Shaping a nanobody against a phage major tail protein

How does a binder grip a surface where aromatic rings and aliphatic side chains lie among charged groups? It has to cover the greasy parts without stranding polar atoms away from water. That was the problem posed by this site on a TP901-1 family phage major tail protein from Bacillota.

The target sequence was: MSVIQGKRIVYLYRLLDEAKTNDATAIAFTTENSTSISSDSDTVSTKSGSIRVPKDPETEIKATAIFSSENDEIAKKIKSAVMNGEMLEIWEANLDAPGDDTNEGKFAATYYHGYGTSYELTSNSEDHAEVALEFAIDGKGVDGYATISDEQQAIADLVFKDTKKDTSGE

The starting nanobody was: EVQLVESGGGLVQAGGSLRLSCAASGSTFNILNMGWYRQAPGKQRVVVASILLSGSTYYSNSVKGRFTISRDNAKNTVYLQMNSLKPEDTAVYYCWLLESFDADYWGQGTQVTVSS

Predicted starting complex, target first:
Amino acid sequence: MSVIQGKRIVYLYRLLDEAKTNDATAIAFTTENSTSISSDSDTVSTKSGSIRVPKDPETEIKATAIFSSENDEIAKKIKSAVMNGEMLEIWEANLDAPGDDTNEGKFAATYYHGYGTSYELTSNSEDHAEVALEFAIDGKGVDGYATISDEQQAIADLVFKDTKKDTSGE
Amino acid sequence: EVQLVESGGGLVQAGGSLRLSCAASGSTFNILNMGWYRQAPGKQRVVVASILLSGSTYYSNSVKGRFTISRDNAKNTVYLQMNSLKPEDTAVYYCWLLESFDADYWGQGTQVTVSS
Repeated sequence: MSVIQGKRIVYLYRLLDEAKTNDATAIAFTTENSTSISSDSDTVSTKSGSIRVPKDPETEIKATAIFSSENDEIAKKIKSAVMNGEMLEIWEANLDAPGDDTNEGKFAATYYHGYGTSYELTSNSEDHAEVALEFAIDGKGVDGYATISDEQQAIADLVFKDTKKDTSGE
Repeated sequence: EVQLVESGGGLVQAGGSLRLSCAASGSTFNILNMGWYRQAPGKQRVVVASILLSGSTYYSNSVKGRFTISRDNAKNTVYLQMNSLKPEDTAVYYCWLLESFDADYWGQGTQVTVSS
């Protein structure tokens, strides 16, 4: 049985307007990502009775991260994109799904265009601020294969370590 | 390697129209997105329009309703129909292609000048 670890699904973000000057980046210290694809159906009356017909699917992406100096820049860009209706590119890549043949050295991925729909910064008195982000995807994603650089993987693999609290004390 | 060749730029009077074309040549694989950016003197290069392999389009607010992007996947060619041109549309227009999720290719640019 093969289980895909959560950290092996990497999300990379870039403002479409910045494609000349920037590569896509992960959000450091991400604690949760989700891609939700949902479809509903309409009930249509016919001579034989009612039937259900599917609607076009809607895709939503969410990310939650511990807010830090390592993700402040990308978080601010996404906040601005939410406020100004700017388009984002989002890559969802599976590091456990390497390509073969013409896709050797790449990973199975889905590319999306999306709008940021929510930016929520939550501060609590106990530990750390969190940023929660939501994106509405325009149309359908495009499946393919992506190269994920060592730098992009390193950012995606960052694990927050609280220096005030010894998490290794077992 | 991918090469992009733009054509269709030039000088046009305000209210006029131009059609830009950009043909991709070389070894193209998984062309996910194609688009047009522009750069006015002293400004940053910014997106004008893009079109996904799926056919979904994006337009910047400054061109929405006036410009139309399209692509011909059999020819690996993207087009920008520019109508109702304004002097503020004056810029170098660059073709852009995203291949294999991580490979951005850019054309050499074509000048569009809109006289008042």

Nothing here was measured; all structures and binding effects were computational predictions. Residues are numbered sequentially along each chain, without an antibody numbering scheme. Each design was built on the best one so far, the current lead.

We began with N33H in CDR1, where the binder's Asn33 hydrogen-bonded to target Tyr111 and His113. For N33H, predicted binding was lower, and no reliable pose emerged. A bulkier ring may have been unable to reproduce the amide's bonding geometry.

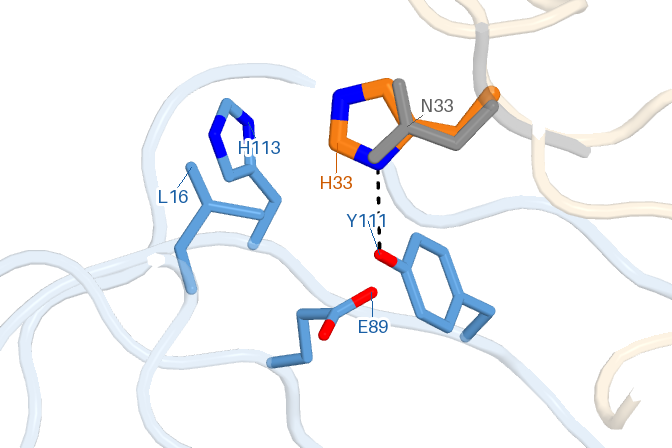
N33H near target Tyr111 and His113, with the old side chain gray, the new one orange and target residues blue. Dashes in these pictures mark polar contacts in a single prediction; the text follows the consensus of the predictions, so the two can differ.

Y58F/S100F changed Tyr58 in CDR2, which rested on target Leu16 and Met87, and Ser100 in CDR3, which grazed target Lys106, Tyr145 and Ala146. This variant had lower predicted affinity than the current lead. Its placement was uncertain, and either the lost hydroxyl at 58 or the added ring at 100 could have been responsible.

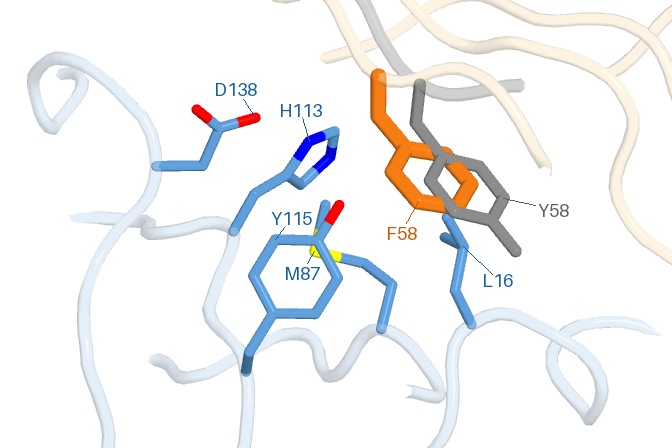
Y58F beside target Leu16, Met87 and Tyr115.

L53W/S100Y replaced that same serine along with CDR2's Leu53, which lay against target Val142. Introducing the pair sharply decreased predicted affinity. No dependable pose was found; perhaps the large rings crowded the interface.

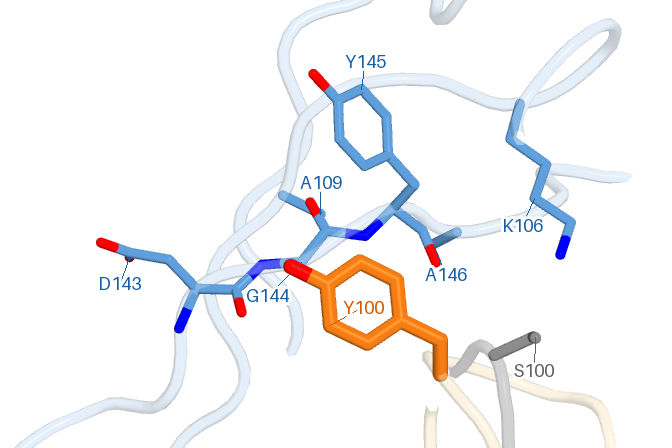
S100Y, overlaid on the earlier pose, near target Lys106 and Tyr145.

L52E/Y58T altered two CDR2 residues, Leu52 on target Tyr111 and His113, and Tyr58 on target Leu16 and Met87. For this design, modelled binding was far weaker, with no trustworthy pose. Burying a charge and removing an aromatic surface were both plausible costs.

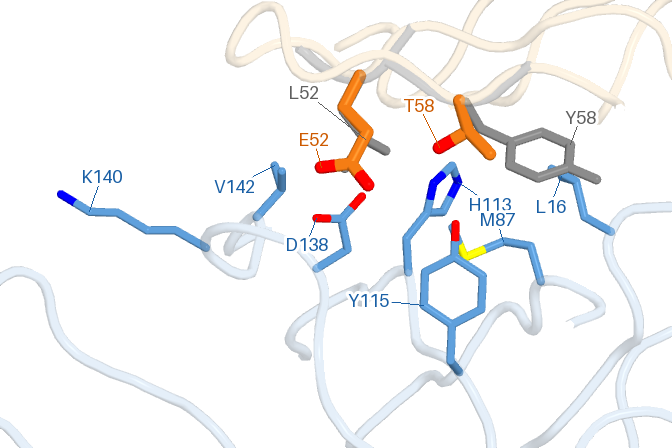
L52E/Y58T, overlaid on the earlier pose, near target Leu16, Met87 and His113.

N30Q/S100M paired the binder's lightly engaged Ser100 with CDR1's Asn30, which had no stable contact. Predicted affinity was similar to that of the current lead, which stayed in place. Gln30 only brushed target Asp143, and Met100 target Lys106 and Tyr145. New packing elsewhere in CDR1 brought no evident benefit.

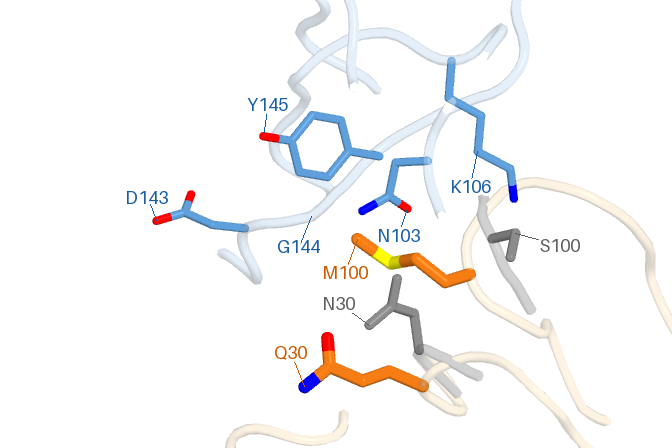
N30Q/S100M near target Lys106, Asp143 and Tyr145.

L53P changed only the binder leucine lying on target Val142. Introducing it increased predicted affinity, and this became the current lead. Pro53 kept the contact and binder Leu32 also reached Val142, although binder Phe101 lost target Thr110 and Gly144. Proline restricts its backbone, so it may have steadied CDR2 in a useful shape.

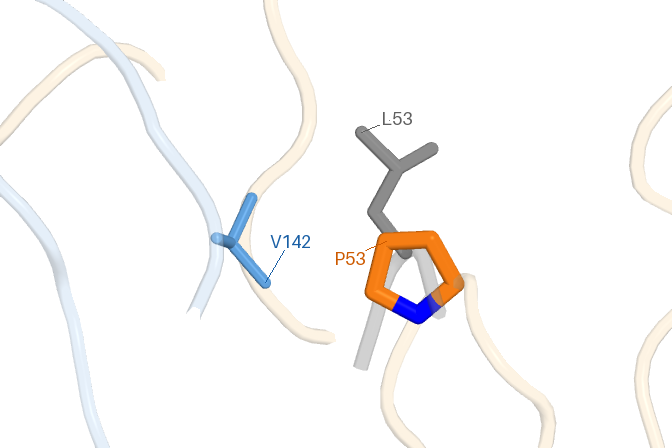
L53P beside target Val142.

F101P replaced the CDR3 phenylalanine resting on target Trp91 and Ala146. For F101P, predicted binding held steady, and the substitution was not kept. Proline retained both partners and added target Leu12, suggesting that this hydrophobic patch did not require an aromatic partner.

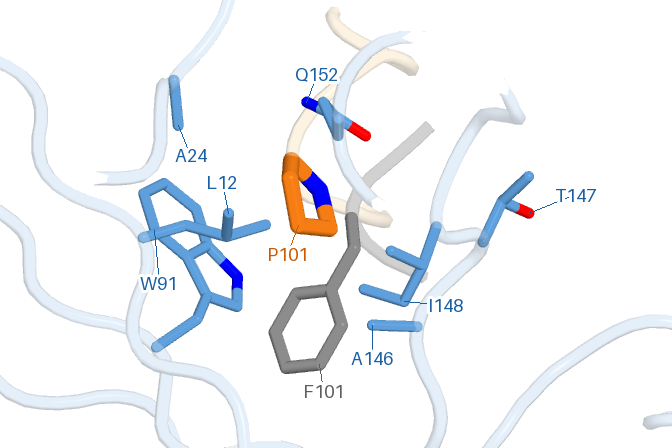
F101P near target Leu12, Trp91 and Ala146, with the old binder overlaid on the new pose.

S50H/D102L involved CDR2's Ser50, which skimmed target Leu16 and His113, and CDR3's Asp102, hydrogen-bonded to target Thr147. The variant's computed affinity fell far below the current lead's, and it could not be placed reliably. Leucine's side chain cannot hydrogen-bond, and histidine may have lacked room.

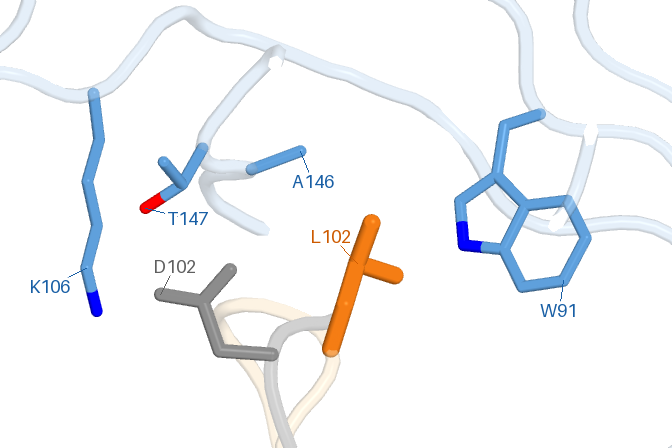
D102L, overlaid on the earlier pose, near target Ala146 and Thr147.

F29S/F101V removed two binder rings: Phe29 in CDR1, without a lasting contact, and Phe101, on target Trp91 and Ala146. Introducing both raised predicted affinity, and they were carried forward. Ser29 had no steady partner, while Val101 kept the old contacts and added target Leu12, and binder Leu98 gained target Trp91. A compact residue may have let CDR3 settle closer, though neither substitution was tested alone.

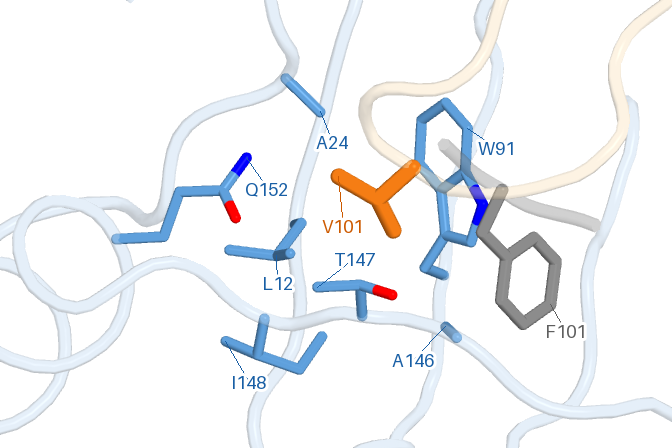
F101V beside target Leu12, Trp91 and Ala146.

P53L/S54G changed the binder's Pro53, on target Val142, and its unengaged neighbor Ser54. For this pair, predicted binding was lower. Leu53 still met Val142 and Gly54 remained free, but binder Tyr58 lost a contact with target Tyr115. Both substitutions could have loosened the loop.

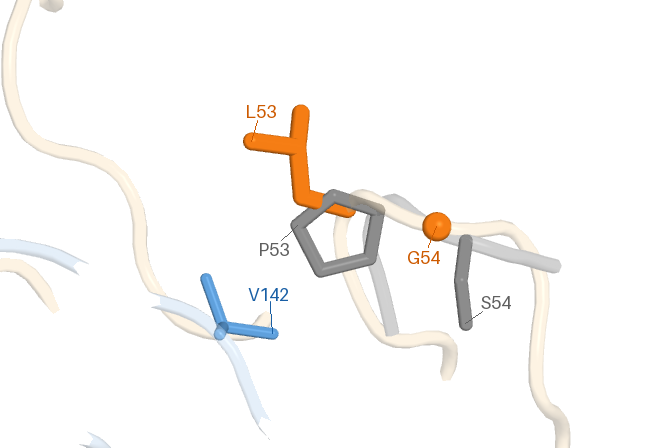
P53L/S54G near target Val142.

P53I/V101Q replaced the same proline and binder Val101, which sat on target Leu12, Trp91 and Ala146. This variant trailed the current lead in predicted affinity. Ile53 held target Val142, but Gln101 left the patch for target Lys106. A polar amide probably suited that greasy spot poorly, and losing proline may also have mattered.

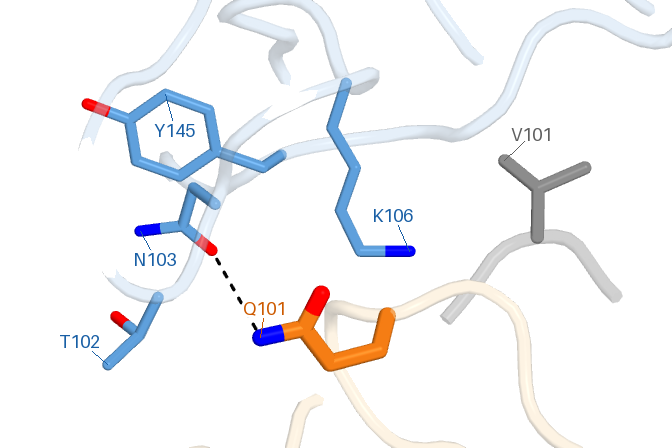
V101Q near target Lys106 and Tyr145, with the old binder overlaid on the new pose.

V101P/D102N changed that valine together with binder Asp102, by then only grazing target Thr147. Introducing them increased modelled affinity, giving a new current lead. Pro101 nestled against target Leu12, Trp91 and Ile148, while its backbone hydrogen-bonded to target Gln152 and the backbone of Ala24. Asn102 touched target Asp23 and bonded to Gln152 and the backbone of Thr147. Binder Leu32 and Ser100 gained packing too. Since proline had earlier done no better than phenylalanine, the pair may have cooperated, with proline shaping the turn and a neutral amide sitting more comfortably near the acidic Asp23.

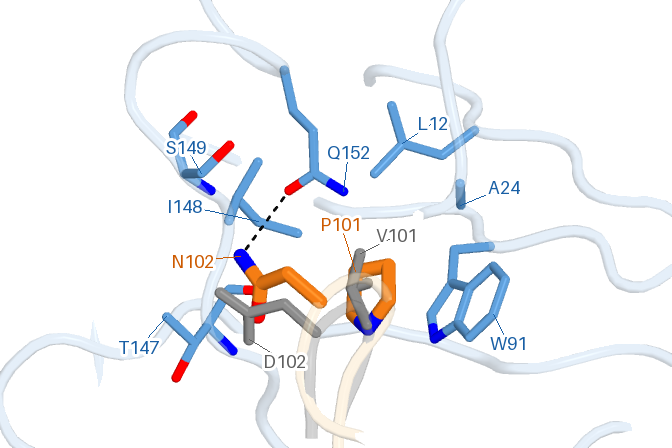
V101P/D102N among target Ala24, Trp91, Thr147 and Gln152.

N30D/T57S altered two marginal binder contacts, Asn30 near target Asp143, Gly144 and Tyr145, and CDR2's Thr57 near target Asp138. For this design, computed binding was weaker. Asp30 formed a salt bridge with target Lys106, Ser57 had no steady partner, and binder Asn102 lost its bond to target Thr147. An exposed ion pair may have been poor compensation.

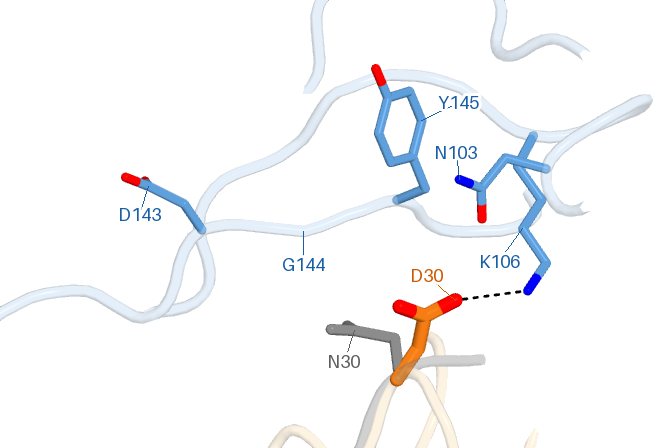
N30D near target Lys106 and Asp143.

L98H replaced the CDR3 leucine lying against target Trp91 and Tyr111. The variant's predicted affinity was far below the current lead's, with no credible pose. A polar ring was probably a poor substitute for aliphatic packing there.

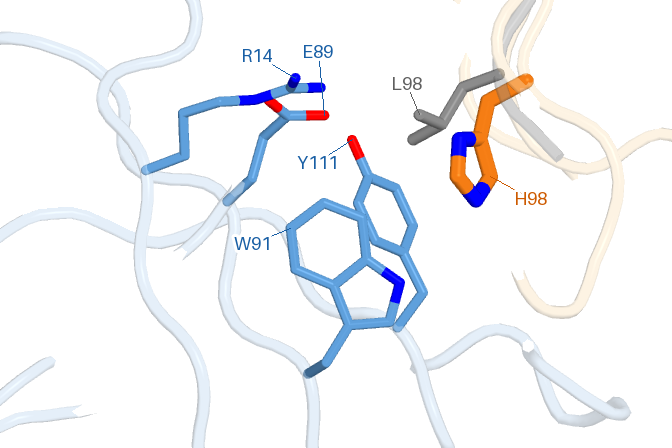
L98H, overlaid on the earlier pose, near target Trp91 and Tyr111.

E99Y/P101V changed binder Glu99, which brushed target Lys106 and Tyr145, and binder Pro101, with its packing and backbone bonds. Introducing the pair lowered predicted affinity. Tyr99 found no stable partner, and Val101 covered the hydrophobic patch without the bonds to target Ala24 and Gln152. That was consistent with proline organizing the turn, although it did not isolate the effect.

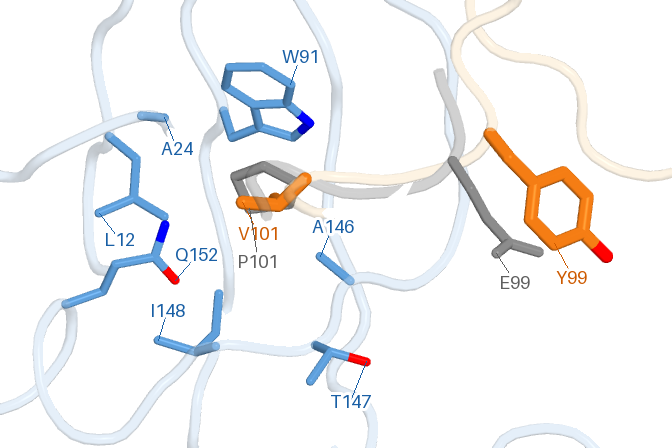
E99Y/P101V with target Leu12, Ala24, Trp91 and Gln152.

L32R/N102F replaced CDR1's Leu32, on target Trp91 and Tyr111, and the binder asparagine bonded to target Thr147 and Gln152. For this combination, expected binding dropped steeply, and the pose was unresolved. Either a charge against the aromatic patch or the loss of the amide could have contributed.

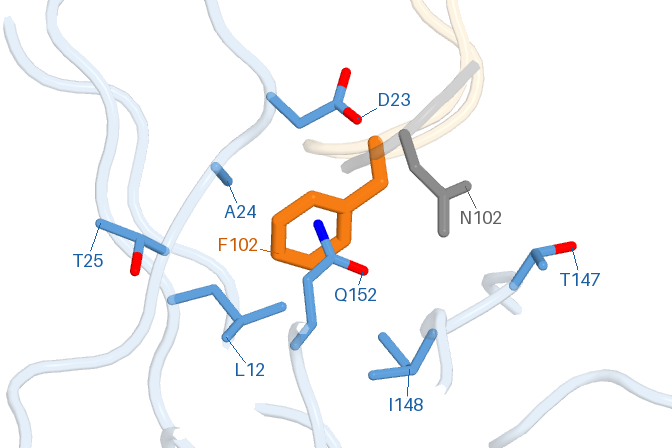
N102F, overlaid on the earlier pose, near target Asp23, Thr147 and Gln152.

L98F returned to the binder leucine on target Trp91 and Tyr111. This variant had much lower predicted affinity than the current lead and no reliable pose. Because phenylalanine is nonpolar yet fared poorly like histidine, shape probably mattered here beyond greasiness.

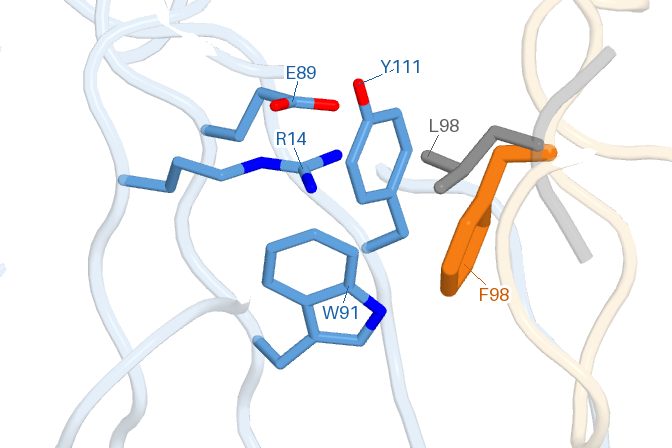
L98F, overlaid on the earlier pose, near target Trp91 and Tyr111.

L52I/N102D changed binder Leu52, on target Tyr111 and His113, and binder Asn102, against target Asp23, Thr147 and Gln152. Introducing both decreased predicted affinity. Ile52 traded Tyr111 for target Val142, and Asp102 kept only its packing on Thr147. Binder Ser56 gained a hydrogen bond to target His113, but binder Asn33, Ser100 and Pro101 each lost hydrogen bonding. Even similarly sized replacements apparently disturbed the network.

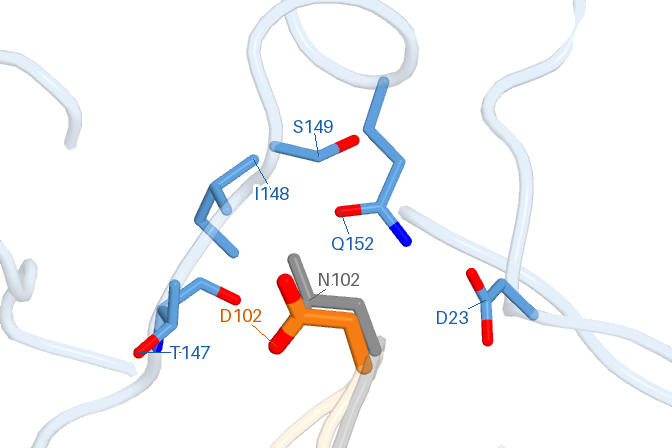
N102D near target Asp23, Thr147 and Gln152.

The best design overall carried F29S/L53P/F101P/D102N and was predicted to bind far better than the start. In its confidently modelled interface, Ser29 also hydrogen-bonded to target Lys106.

Its sequence was: EVQLVESGGGLVQAGGSLRLSCAASGSTSNILNMGWYRQAPGKQRVVVASILPSGSTYYSNSVKGRFTISRDNAKNTVYLQMNSLKPEDTAVYYCWLLESPNADYWGQGTQVTVSS

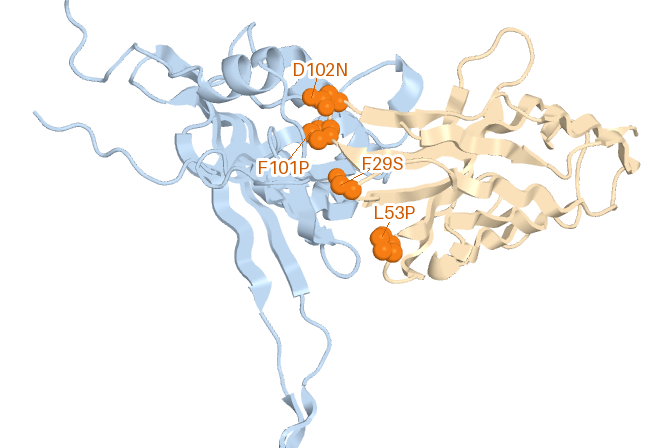
The final complex, with the target pale blue, the binder pale orange and the F29S/L53P/F101P/D102N side chains as orange spheres.

So what did this target want? The predictions favored leucines at binder positions 32, 52 and 98 against the target's Trp91, Tyr111 and His113, with binder Asn33 supplying hydrogen bonds and Tyr58 covering target Leu16 and Met87. They favored proline at 53 over target Val142, and a compact Pro101 beside a neutral Asn102, combining hydrophobic packing with bonds to target Ala24, Thr147 and Gln152. Framework contacts around target Leu16 to Lys20 persisted but were never varied.

The predictions disfavored rings at binder positions 33 and 98. With less certainty, because those substitutions came in pairs, they also argued against charges at 32 and 52, a polar side chain at 101 and hydrophobic ones at 102. On this surface, fit and loop shape appeared to count for more than added bulk.